Designing a nanobody against a phage gp6-like head-tail connector protein

The target is a phage gp6-like head-tail connector protein from Thermoactinomycetaceae, possibly one domain of it.

Target sequence: MTVDEVKALLRISGTQHDSYLSVILPMAKEFVTTYCNREFKDDQGAESFPDGVKIAIAKICEFHMKQSGVQSETLARHSVTYSNEYPSEIKTILNNYRRPKFV

Starting nanobody, numbered sequentially along the chain: QVQLQESGGGLVQPGGSLRLSCAASGRTSDFAAMGWFRQAPGKGREFVASIFKAGLVTDYTDSVKGRFTISRDNAKNTMYLQMNNLKPEDTATYYCARQKKFTLSRSESVFDHWGQGTQVTVSS

Predicted starting complex, target first:
Amino acid sequence: MTVDEVKALLRISGTQHDSYLSVILPMAKEFVTTYCNREFKDDQGAESFPDGVKIAIAKICEFHMKQSGVQSETLARHSVTYSNEYPSEIKTILNNYRRPKFV
Amino acid sequence: QVQLQESGGGLVQPGGSLRLSCAASGRTSDFAAMGWFRQAPGKGREFVASIFKAGLVTDYTDSVKGRFTISRDNAKNTMYLQMNNLKPEDTATYYCARQKKFTLSRSESVFDHWGQGTQVTVSS
Repeated sequence: MTVDEVKALLRISGTQHDSYLSVILPMAKEFVTTYCNREFKDDQGAESFPDGVKIAIAKICEFHMKQSGVQSETLARHSVTYSNEYPSEIKTILNNYRRPKFV
Repeated sequence: QVQLQESGGGLVQPGGSLRLSCAASGRTSDFAAMGWFRQAPGKGREFVASIFKAGLVTDYTDSVKGRFTISRDNAKNTMYLQMNNLKPEDTATYYCARQKKFTLSRSESVFDHWGQGTQVTVSS
């Protein structure tokens, strides 16, 4: 899943958010992988997110973009925090993809 | 209660390689990330590298990019630092640390538990 794919899902044009998204997108992938307790990979080990998870990733990116009037790669590296306060819509989507944790 | 134990330090010639390990024991389910810091004699502790739990996010200080590789084995609760093409300026005590908060940061203040350190010496 790429920055361009996120921009397409969110209907964003232009490049003003690209540096910020380059930091947020990997963190969003990290969050959904940890939350769902599963790797999203195909049989060859390449990244393979289901469409529902891609929508959730895009919504996480949108959440972070809306929380700041100034977004840059530098600010993202100092201020990006995963949150249990993501909108419930995102967690509702992701709950369909969760696996049990083995302790 | 969490314990972090570093290993794999030693004396190596310039251009050589070492692999550091950090074994975590106790409650490890709440780790968001782990990282390596180093402290050279007479200097402050500096960030080297970090890796998040799923392994999808890594970070490196600029002076080690392309030479060092961080990895983790969650089944063994162990983090590794592969150090290649070692230089005298890499000489330091290397500390393993963990971070509970999901925050992308190089600051030692977000790392809330530390190992005892392992010495790496790069000398002709």

All structures and binding effects described here are computed predictions, not measurements.

Round 1 makes the binder substitution K101->Y, which in silico should not alter affinity for the target. Neither lysine nor tyrosine makes a lasting contact from this CDR3 position, so the ring has little to contribute. The starting design remains the running best.

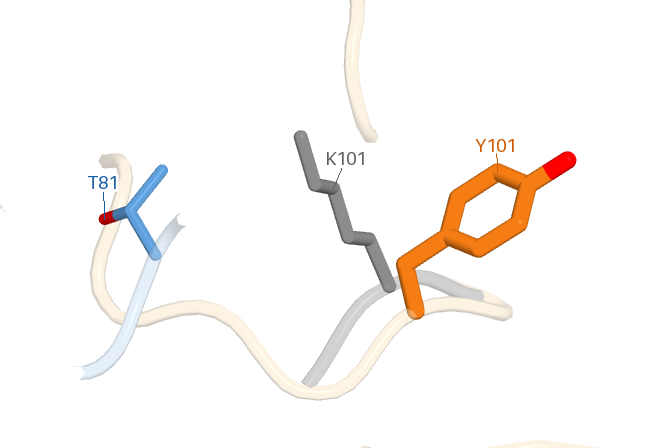
Binder K101->Y near target T81, with the old side chain in gray, the new one in orange and target residues in blue. Here and below, any dashes link polar atoms that lie close in one sampled model; the text follows the consensus of the predictions, so the two can differ.

Round 2 tries A33->R/A54->R/V57->T/E108->S on the target: a probable large impairment. In the running best, CDR2 residue A54 lies against target T33 and hydrogen-bonds to E30 through its backbone, while V57 rests on target P26 and M27. Binder A33 and E108 make no stable contact. The variant cannot be placed reliably and is dropped. Crowding at 54 or added polarity at 57 could be responsible.

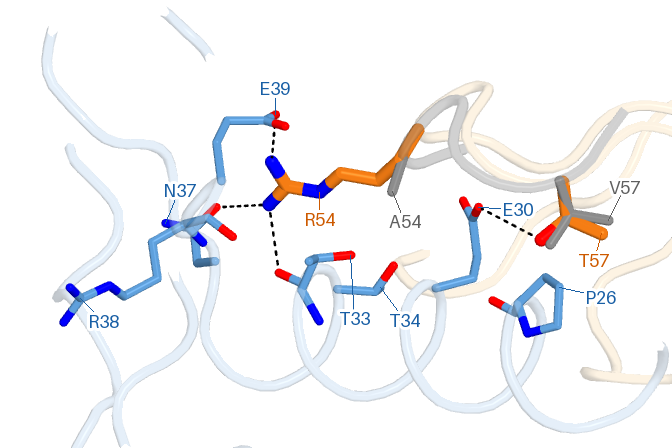
Binder A54->R and V57->T, with target P26, E30, T33 and E39.

In round 3, with S105->A, the predicted association with the target seems to hold. Both side chains only graze target R77 from CDR3, which suggests that the serine hydroxyl adds little. The substitution is not kept.

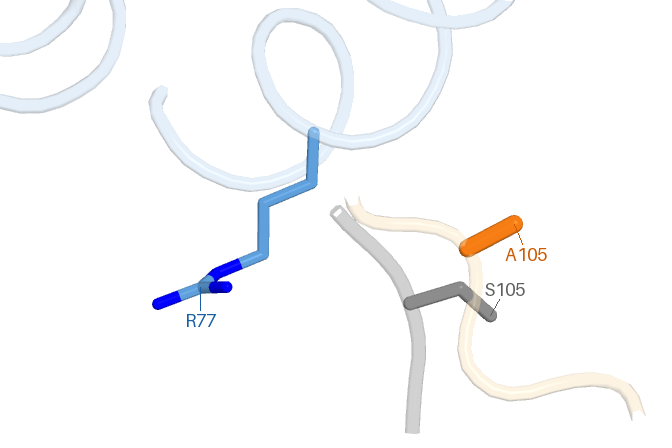
Binder S105->A beside target R77.

In round 4, the sequence containing F52->L/A54->R/V57->L/S107->D is predicted to bind far more loosely. It removes the CDR2 ring that lies against target M27 and E30 and enlarges the nearby residues 54 and 57; binder S107 has no regular partner to lose. No dependable binding mode emerges, and the set is discarded. A54->R is shared with round 2, but neither round isolates it.

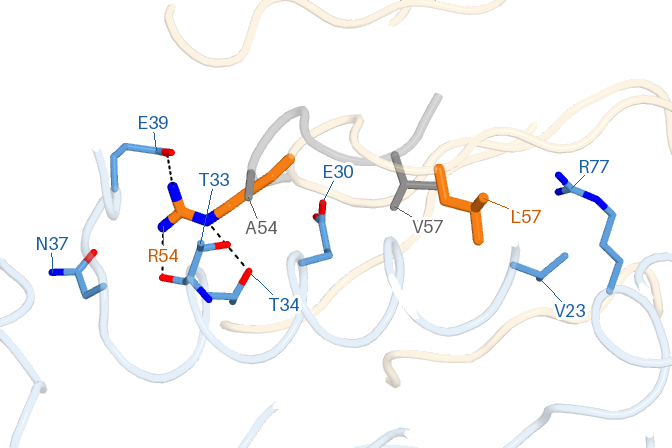
Binder A54->R and V57->L, with target V23, E30, T33 and E39.

Round 5 makes D59->Q, which in silico should raise affinity for the target. The CDR2 aspartate forms a salt bridge with target R77, whereas glutamine only brushes it. Meanwhile CDR3 gains contacts, binder K101 with target T81 and binder L104 with target Y82. Giving up a salt bridge can pay because burying charges costs hydration, and here it may also let CDR3 settle more closely. This becomes the running best.

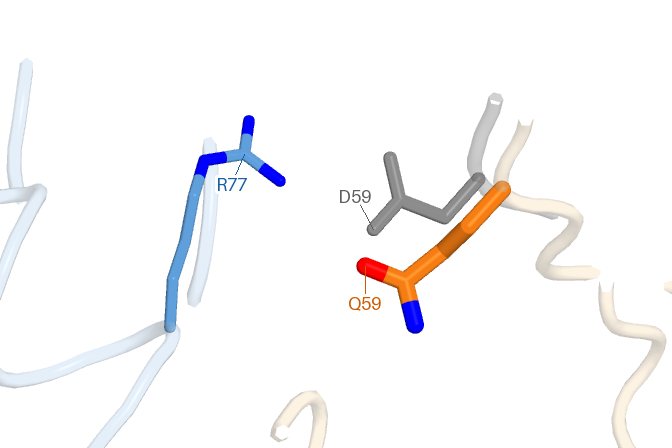
Binder D59->Q beside target R77.

Round 6 tests binder F102->I on the target: a probable impairment. The CDR3 phenylalanine sits among target M27, E30, F31 and Y82, with a backbone-to-backbone hydrogen bond to Y82. Isoleucine preserves most of this but no longer reaches E30, and the contacts just gained by binder K101 and L104 disappear. The smaller side chain appears to seat the loop less well in this background, so phenylalanine stays.

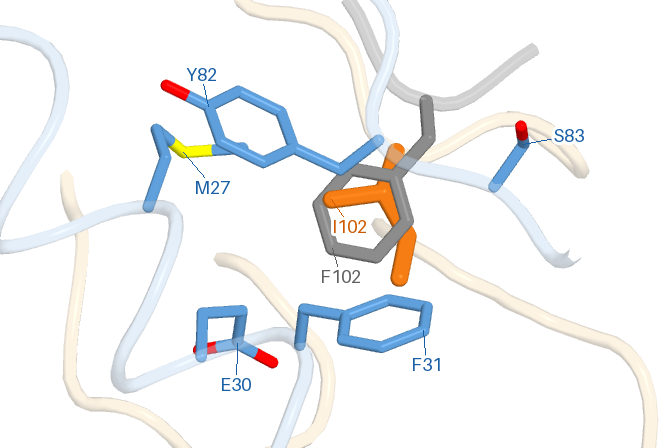
Binder F102->I among target M27, E30, F31 and Y82.

In round 7, with F52->W, the modelled association seems to deteriorate. Tryptophan keeps the contacts with target M27 and E30 and extends to Y82. However, binder F102 loses target M27 and F31, and binder K101 loses T81. The larger ring probably intrudes on space that CDR3 needs, and it is not adopted.

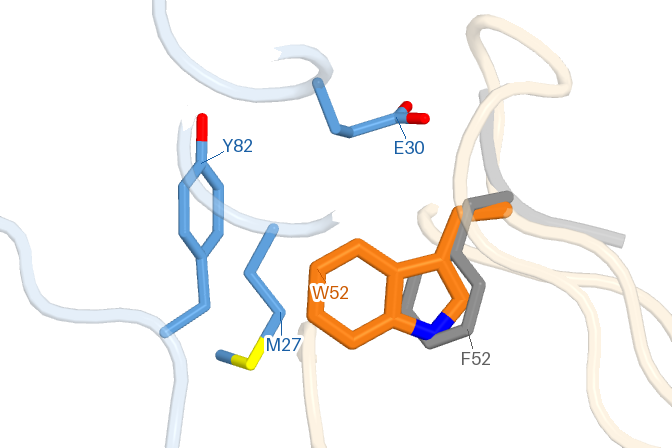
Binder F52->W with target M27, E30 and Y82.

In round 8, the sequence containing F52->I is expected to bind far more loosely. This substitution alone leaves the binder without a trustworthy placement. Since tryptophan also falls short, hydrophobicity is evidently not enough: the surface at target M27 and E30 seems to suit a flat ring of phenylalanine's size. F52 stays.

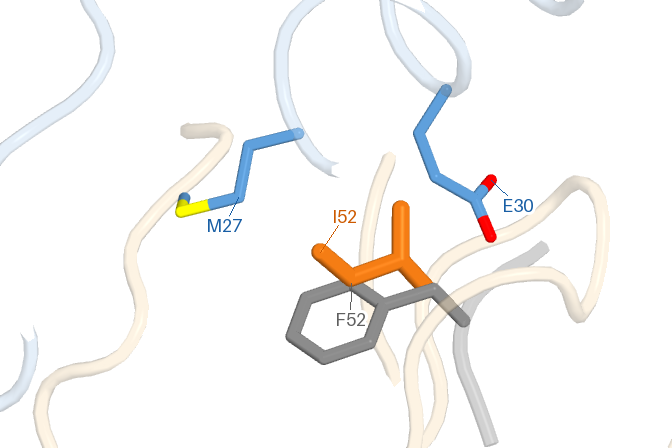
Binder F52->I with target M27 and E30.

Round 9 makes F102->L/L104->I in the binder, which in silico should sharply lower affinity. L102 still touches target M27 and F31 but loses E30 and Y82, including the backbone hydrogen bond. I104 keeps M27 and trades R77 and Y82 for A76, and binder K101 leaves T81. These conservative-looking changes together detach CDR3 from target Y82, a likely reason for the drop. Neither is kept.

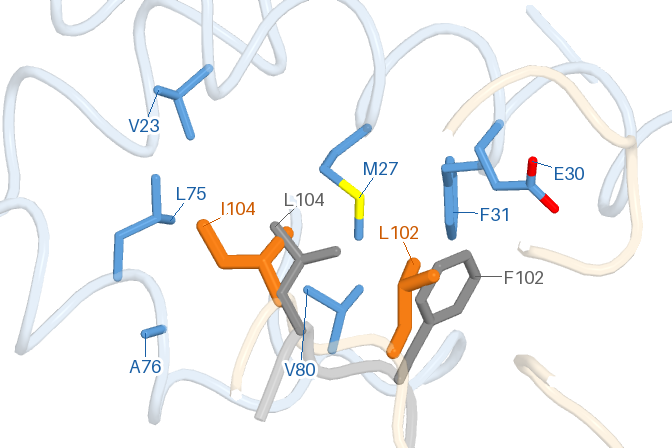
Binder F102->L and L104->I, with target M27, E30, F31 and A76.

Round 10 tries F52->L/A54->M/L56->A/K101->H on the target: a probable large impairment. The set removes the ring at 52, adds bulk beside target E30 and T33, trims the CDR2 leucine that lies against target K29 and T33, and replaces the lysine touching target T81. The resulting complex is too uncertain to divide the blame, and the running best is unchanged.

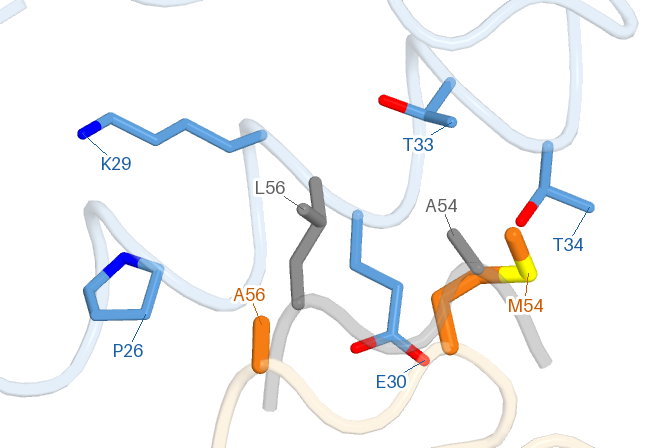
Binder A54->M and L56->A, with target P26, K29, E30 and T33.

In round 11, with F52->K/V57->L/F102->N/S105->F, the predicted association seems to deteriorate severely. Both binder phenylalanines that cover target M27 become polar, V57 grows, and a ring appears at 105, whose backbone hydrogen-bonds to that of target R77 in the running best. No credible complex is found. Lost hydrophobic burial is a plausible cause, and the set is rejected.

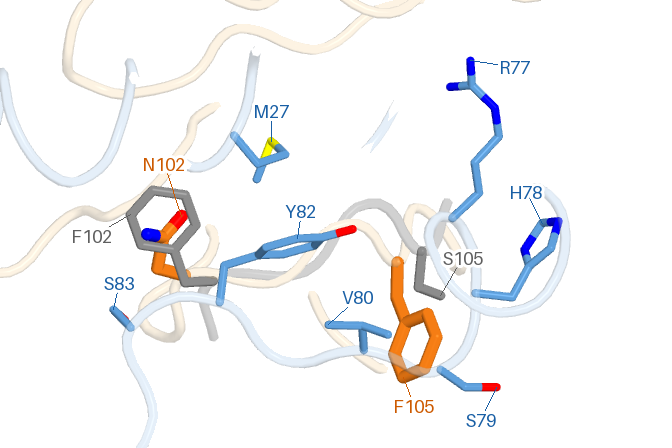
Binder F102->N and S105->F overlaid on the earlier design's pose, with target M27, R77, V80 and Y82.

In round 12, the sequence containing L56->Y/L104->Y is predicted to bind more tightly. In CDR2, Y56 keeps target K29 and the backbone hydrogen bond to E30, gives up T33, and spreads over P26, E30 and F49. In CDR3, Y104 keeps target M27 and R77 and reaches V23, hydrogen-bonding to its backbone. Binder G55 and V57 gain contacts with E30, and binder F102 with T34, while the links from binder K101 to T81 and S105 to R77 lapse. Tyrosine's broad ring and polar tip seem suited to these partly polar sites, although the two contributions cannot be separated. The pair enters the running best.

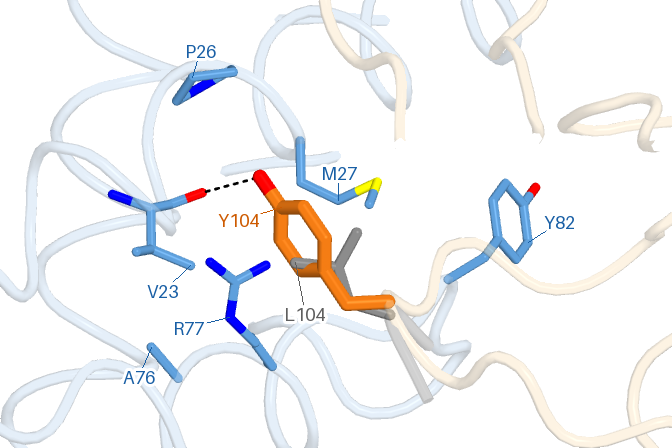
Binder L104->Y with target V23, M27, R77 and Y82.

Round 13 makes S29->D/Y56->R/T103->S/Y104->S, which in silico should greatly lower affinity. R56 forms a salt bridge with target E47 but loses P26 and F49. S104 hydrogen-bonds to the backbone of target V80 but abandons V23, M27 and R77. In CDR1, D29 newly touches target K101, while position 103 stays marginal. Binder A54 also loses T33, and V57 its hydrogen bond to E30. The new polar contacts apparently cannot replace the surface the rings cover, so the tyrosines stay.

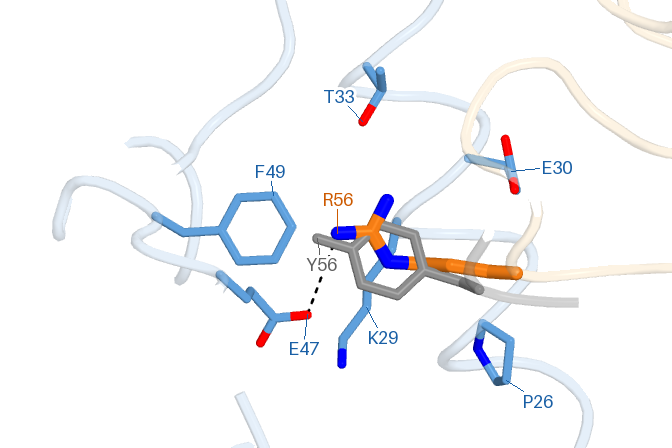
Binder Y56->R with target P26, K29, E30, E47 and F49.

Round 14 tests Y56->L/V57->T on the target: a probable large impairment. The variant has no reliable placement and is dropped. Leucine at 56 supports a complex in earlier designs, so suspicion falls on threonine, which has valine's shape but would bring a hydroxyl to nonpolar target P26 and M27. Losing the tyrosine ring may contribute too.

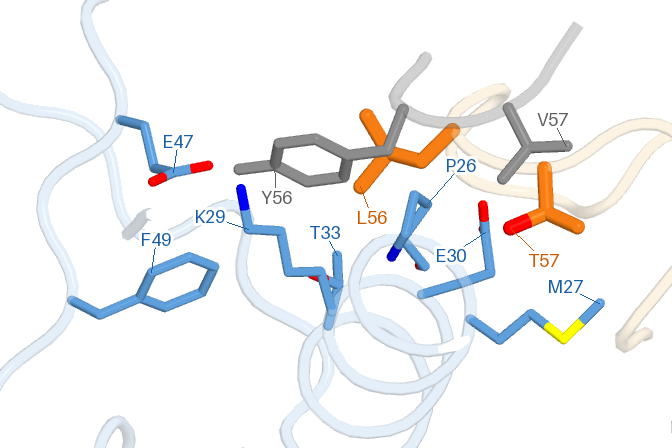
Binder Y56->L and V57->T, with target P26, M27, E30 and F49.

In round 15, with A54->G/Q99->S/F102->I/V110->I, the predicted association seems to improve. G54 loses target T33 but hydrogen-bonds through its backbone to K41 as well as E30, perhaps helped by glycine's flexibility. Binder I102 gives up M27, holds E30, F31, T34 and Y82, and makes the backbone hydrogen bond with Y82. CDR3 positions 99 and 110 have no persistent contacts before or after. Elsewhere, binder S29 meets target K101, K53 hydrogen-bonds to target N37, and Y56 reaches target E47. F102->I is unfavorable alone in round 6, so either its effect depends on context or the other substitutions outweigh it. All four pass into the running best.

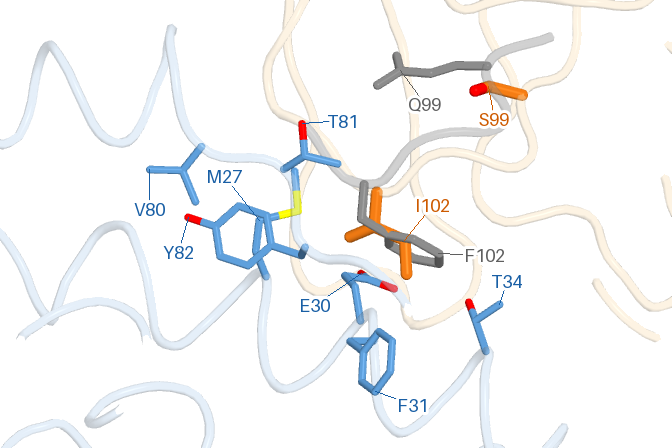
Binder F102->I and Q99->S, with target E30, F31, T34 and Y82.

In round 16, the sequence containing G54->L/Y104->W is expected to bind far more loosely. Leucine adds bulk where the binder backbone approaches target E30 and K41, and tryptophan removes the hydroxyl available to the backbone of target V23. Either could be disruptive, but the modelled complex is too uncertain to tell. Both are discarded.

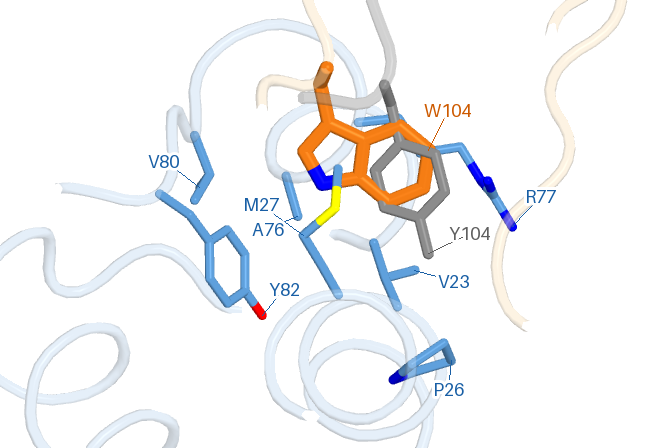
Binder Y104->W with target V23, M27, R77 and Y82.

Round 17 makes F52->Y/G54->L, which in silico should markedly lower affinity. Y52 touches the same target residues as phenylalanine. L54 keeps the hydrogen bond to E30 and meets T33 and E39, but loses K41. Binder Y56 gains a hydrogen bond to target E47, yet those from binder K53 to N37 and framework N74 to E39 break, and I102 leaves E30. Leucine may be wedging this edge of the interface apart, though the added hydroxyl at 52 could also matter. The pair is not kept.

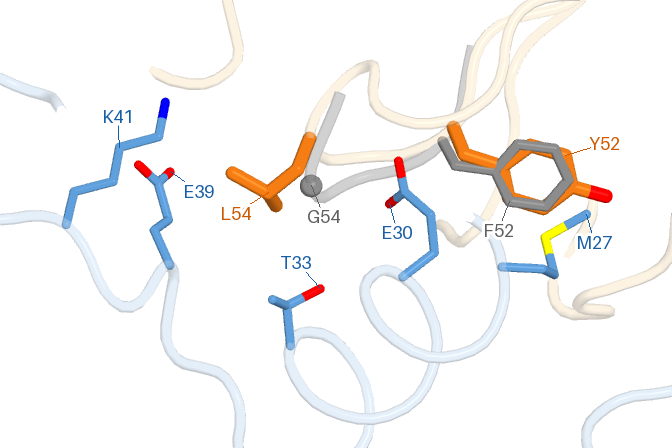
Binder G54->L and F52->Y, with target M27, E30, T33, E39 and K41.

Round 18 tries V57->I on the target: a probable large impairment. Valine fits against target P26, M27 and E30 while its backbone hydrogen-bonds to E30. A single added carbon leaves no convincing binding mode, suggesting a site with very little spare room. This agrees with the poor predictions for the sets containing V57->L, and valine stays.

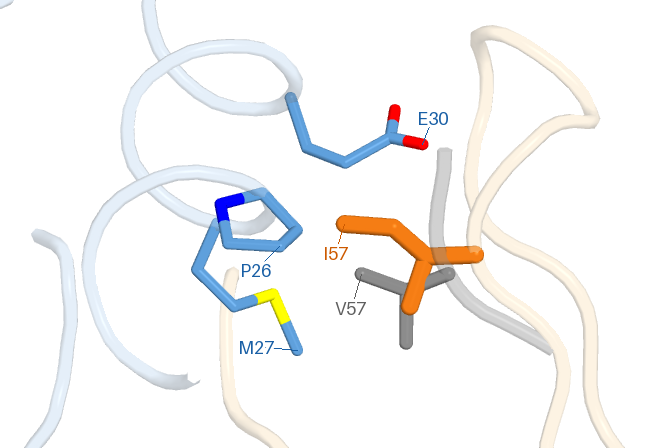
Binder V57->I overlaid on the earlier design's pose, with target P26, M27 and E30.

In round 19, with F52->L/Y56->L/V57->L/Y104->F, the predicted association seems to deteriorate badly. The set removes both CDR2 rings, enlarges the valine and deletes the hydroxyl at 104. No dependable complex results, in keeping with earlier changes at 52 and 57, so the effect of Y104->F itself is unknown. The variant is dropped.

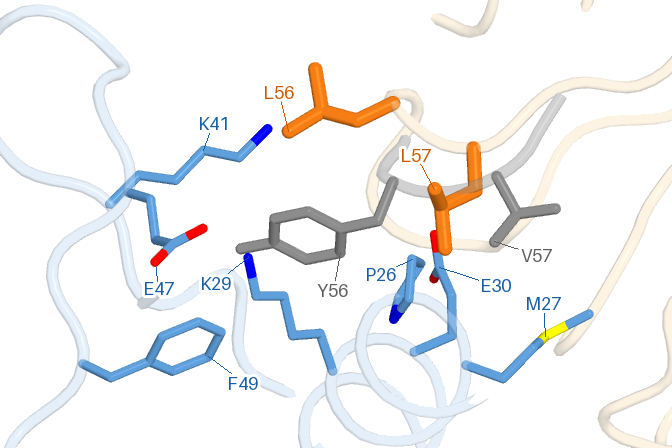
Binder Y56->L and V57->L overlaid on the earlier design's pose, with target P26, M27, E30 and F49.

The best design overall comes from round 15 and carries A54->G/L56->Y/D59->Q/Q99->S/F102->I/L104->Y/V110->I. It is predicted to bind far better than the starting nanobody, and its interface is modelled with confidence.

Final sequence: QVQLQESGGGLVQPGGSLRLSCAASGRTSDFAAMGWFRQAPGKGREFVASIFKGGYVTQYTDSVKGRFTISRDNAKNTMYLQMNNLKPEDTATYYCARSKKITYSRSESIFDHWGQGTQVTVSS

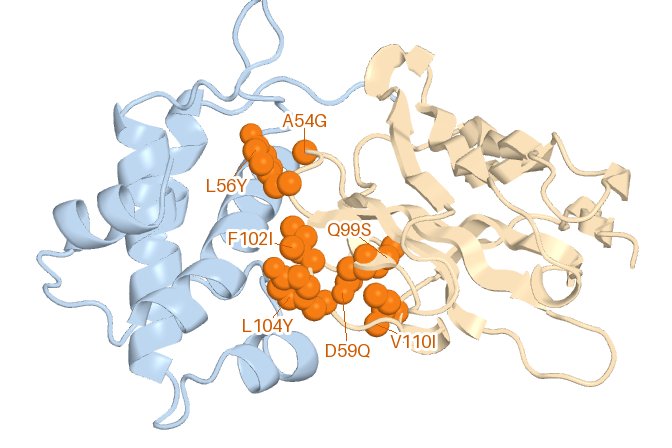
The whole final complex, with the target in pale blue, the binder in pale orange and the side chains that differ from the start as orange spheres.

The predictions favor a binder that covers the target's helical surface from V23 to T34, centered on M27 and E30, and also engages Y82. In CDR2 they favor phenylalanine at 52 and valine at 57, where even close relatives fare poorly. They also favor a small residue at 54 and tyrosine at 56, stretching from target P26 to F49, with the binder backbone from 54 to 57 hydrogen-bonding to E30. At 59, neutral glutamine is preferred to aspartate despite the nearby target R77.

In CDR3, the predictions favor a hydrophobic residue at 102, phenylalanine or isoleucine depending on context, set against target F31 and Y82. Tyrosine at 104 spans target V23, M27 and R77. At the rim, binder K53 and N74 hydrogen-bond to target N37 and E39, and CDR1 residues R27 and S29 touch target V103 and K101. The evidence is firmest for 52, 57 and 59, since the preferred residues at 54, 56 and 104 arrive only in combinations. The models argue against resizing 52 or 57, adding bulk at 54, pulling CDR3 away from target Y82, and trading broad aromatic contact for isolated salt bridges or hydrogen bonds.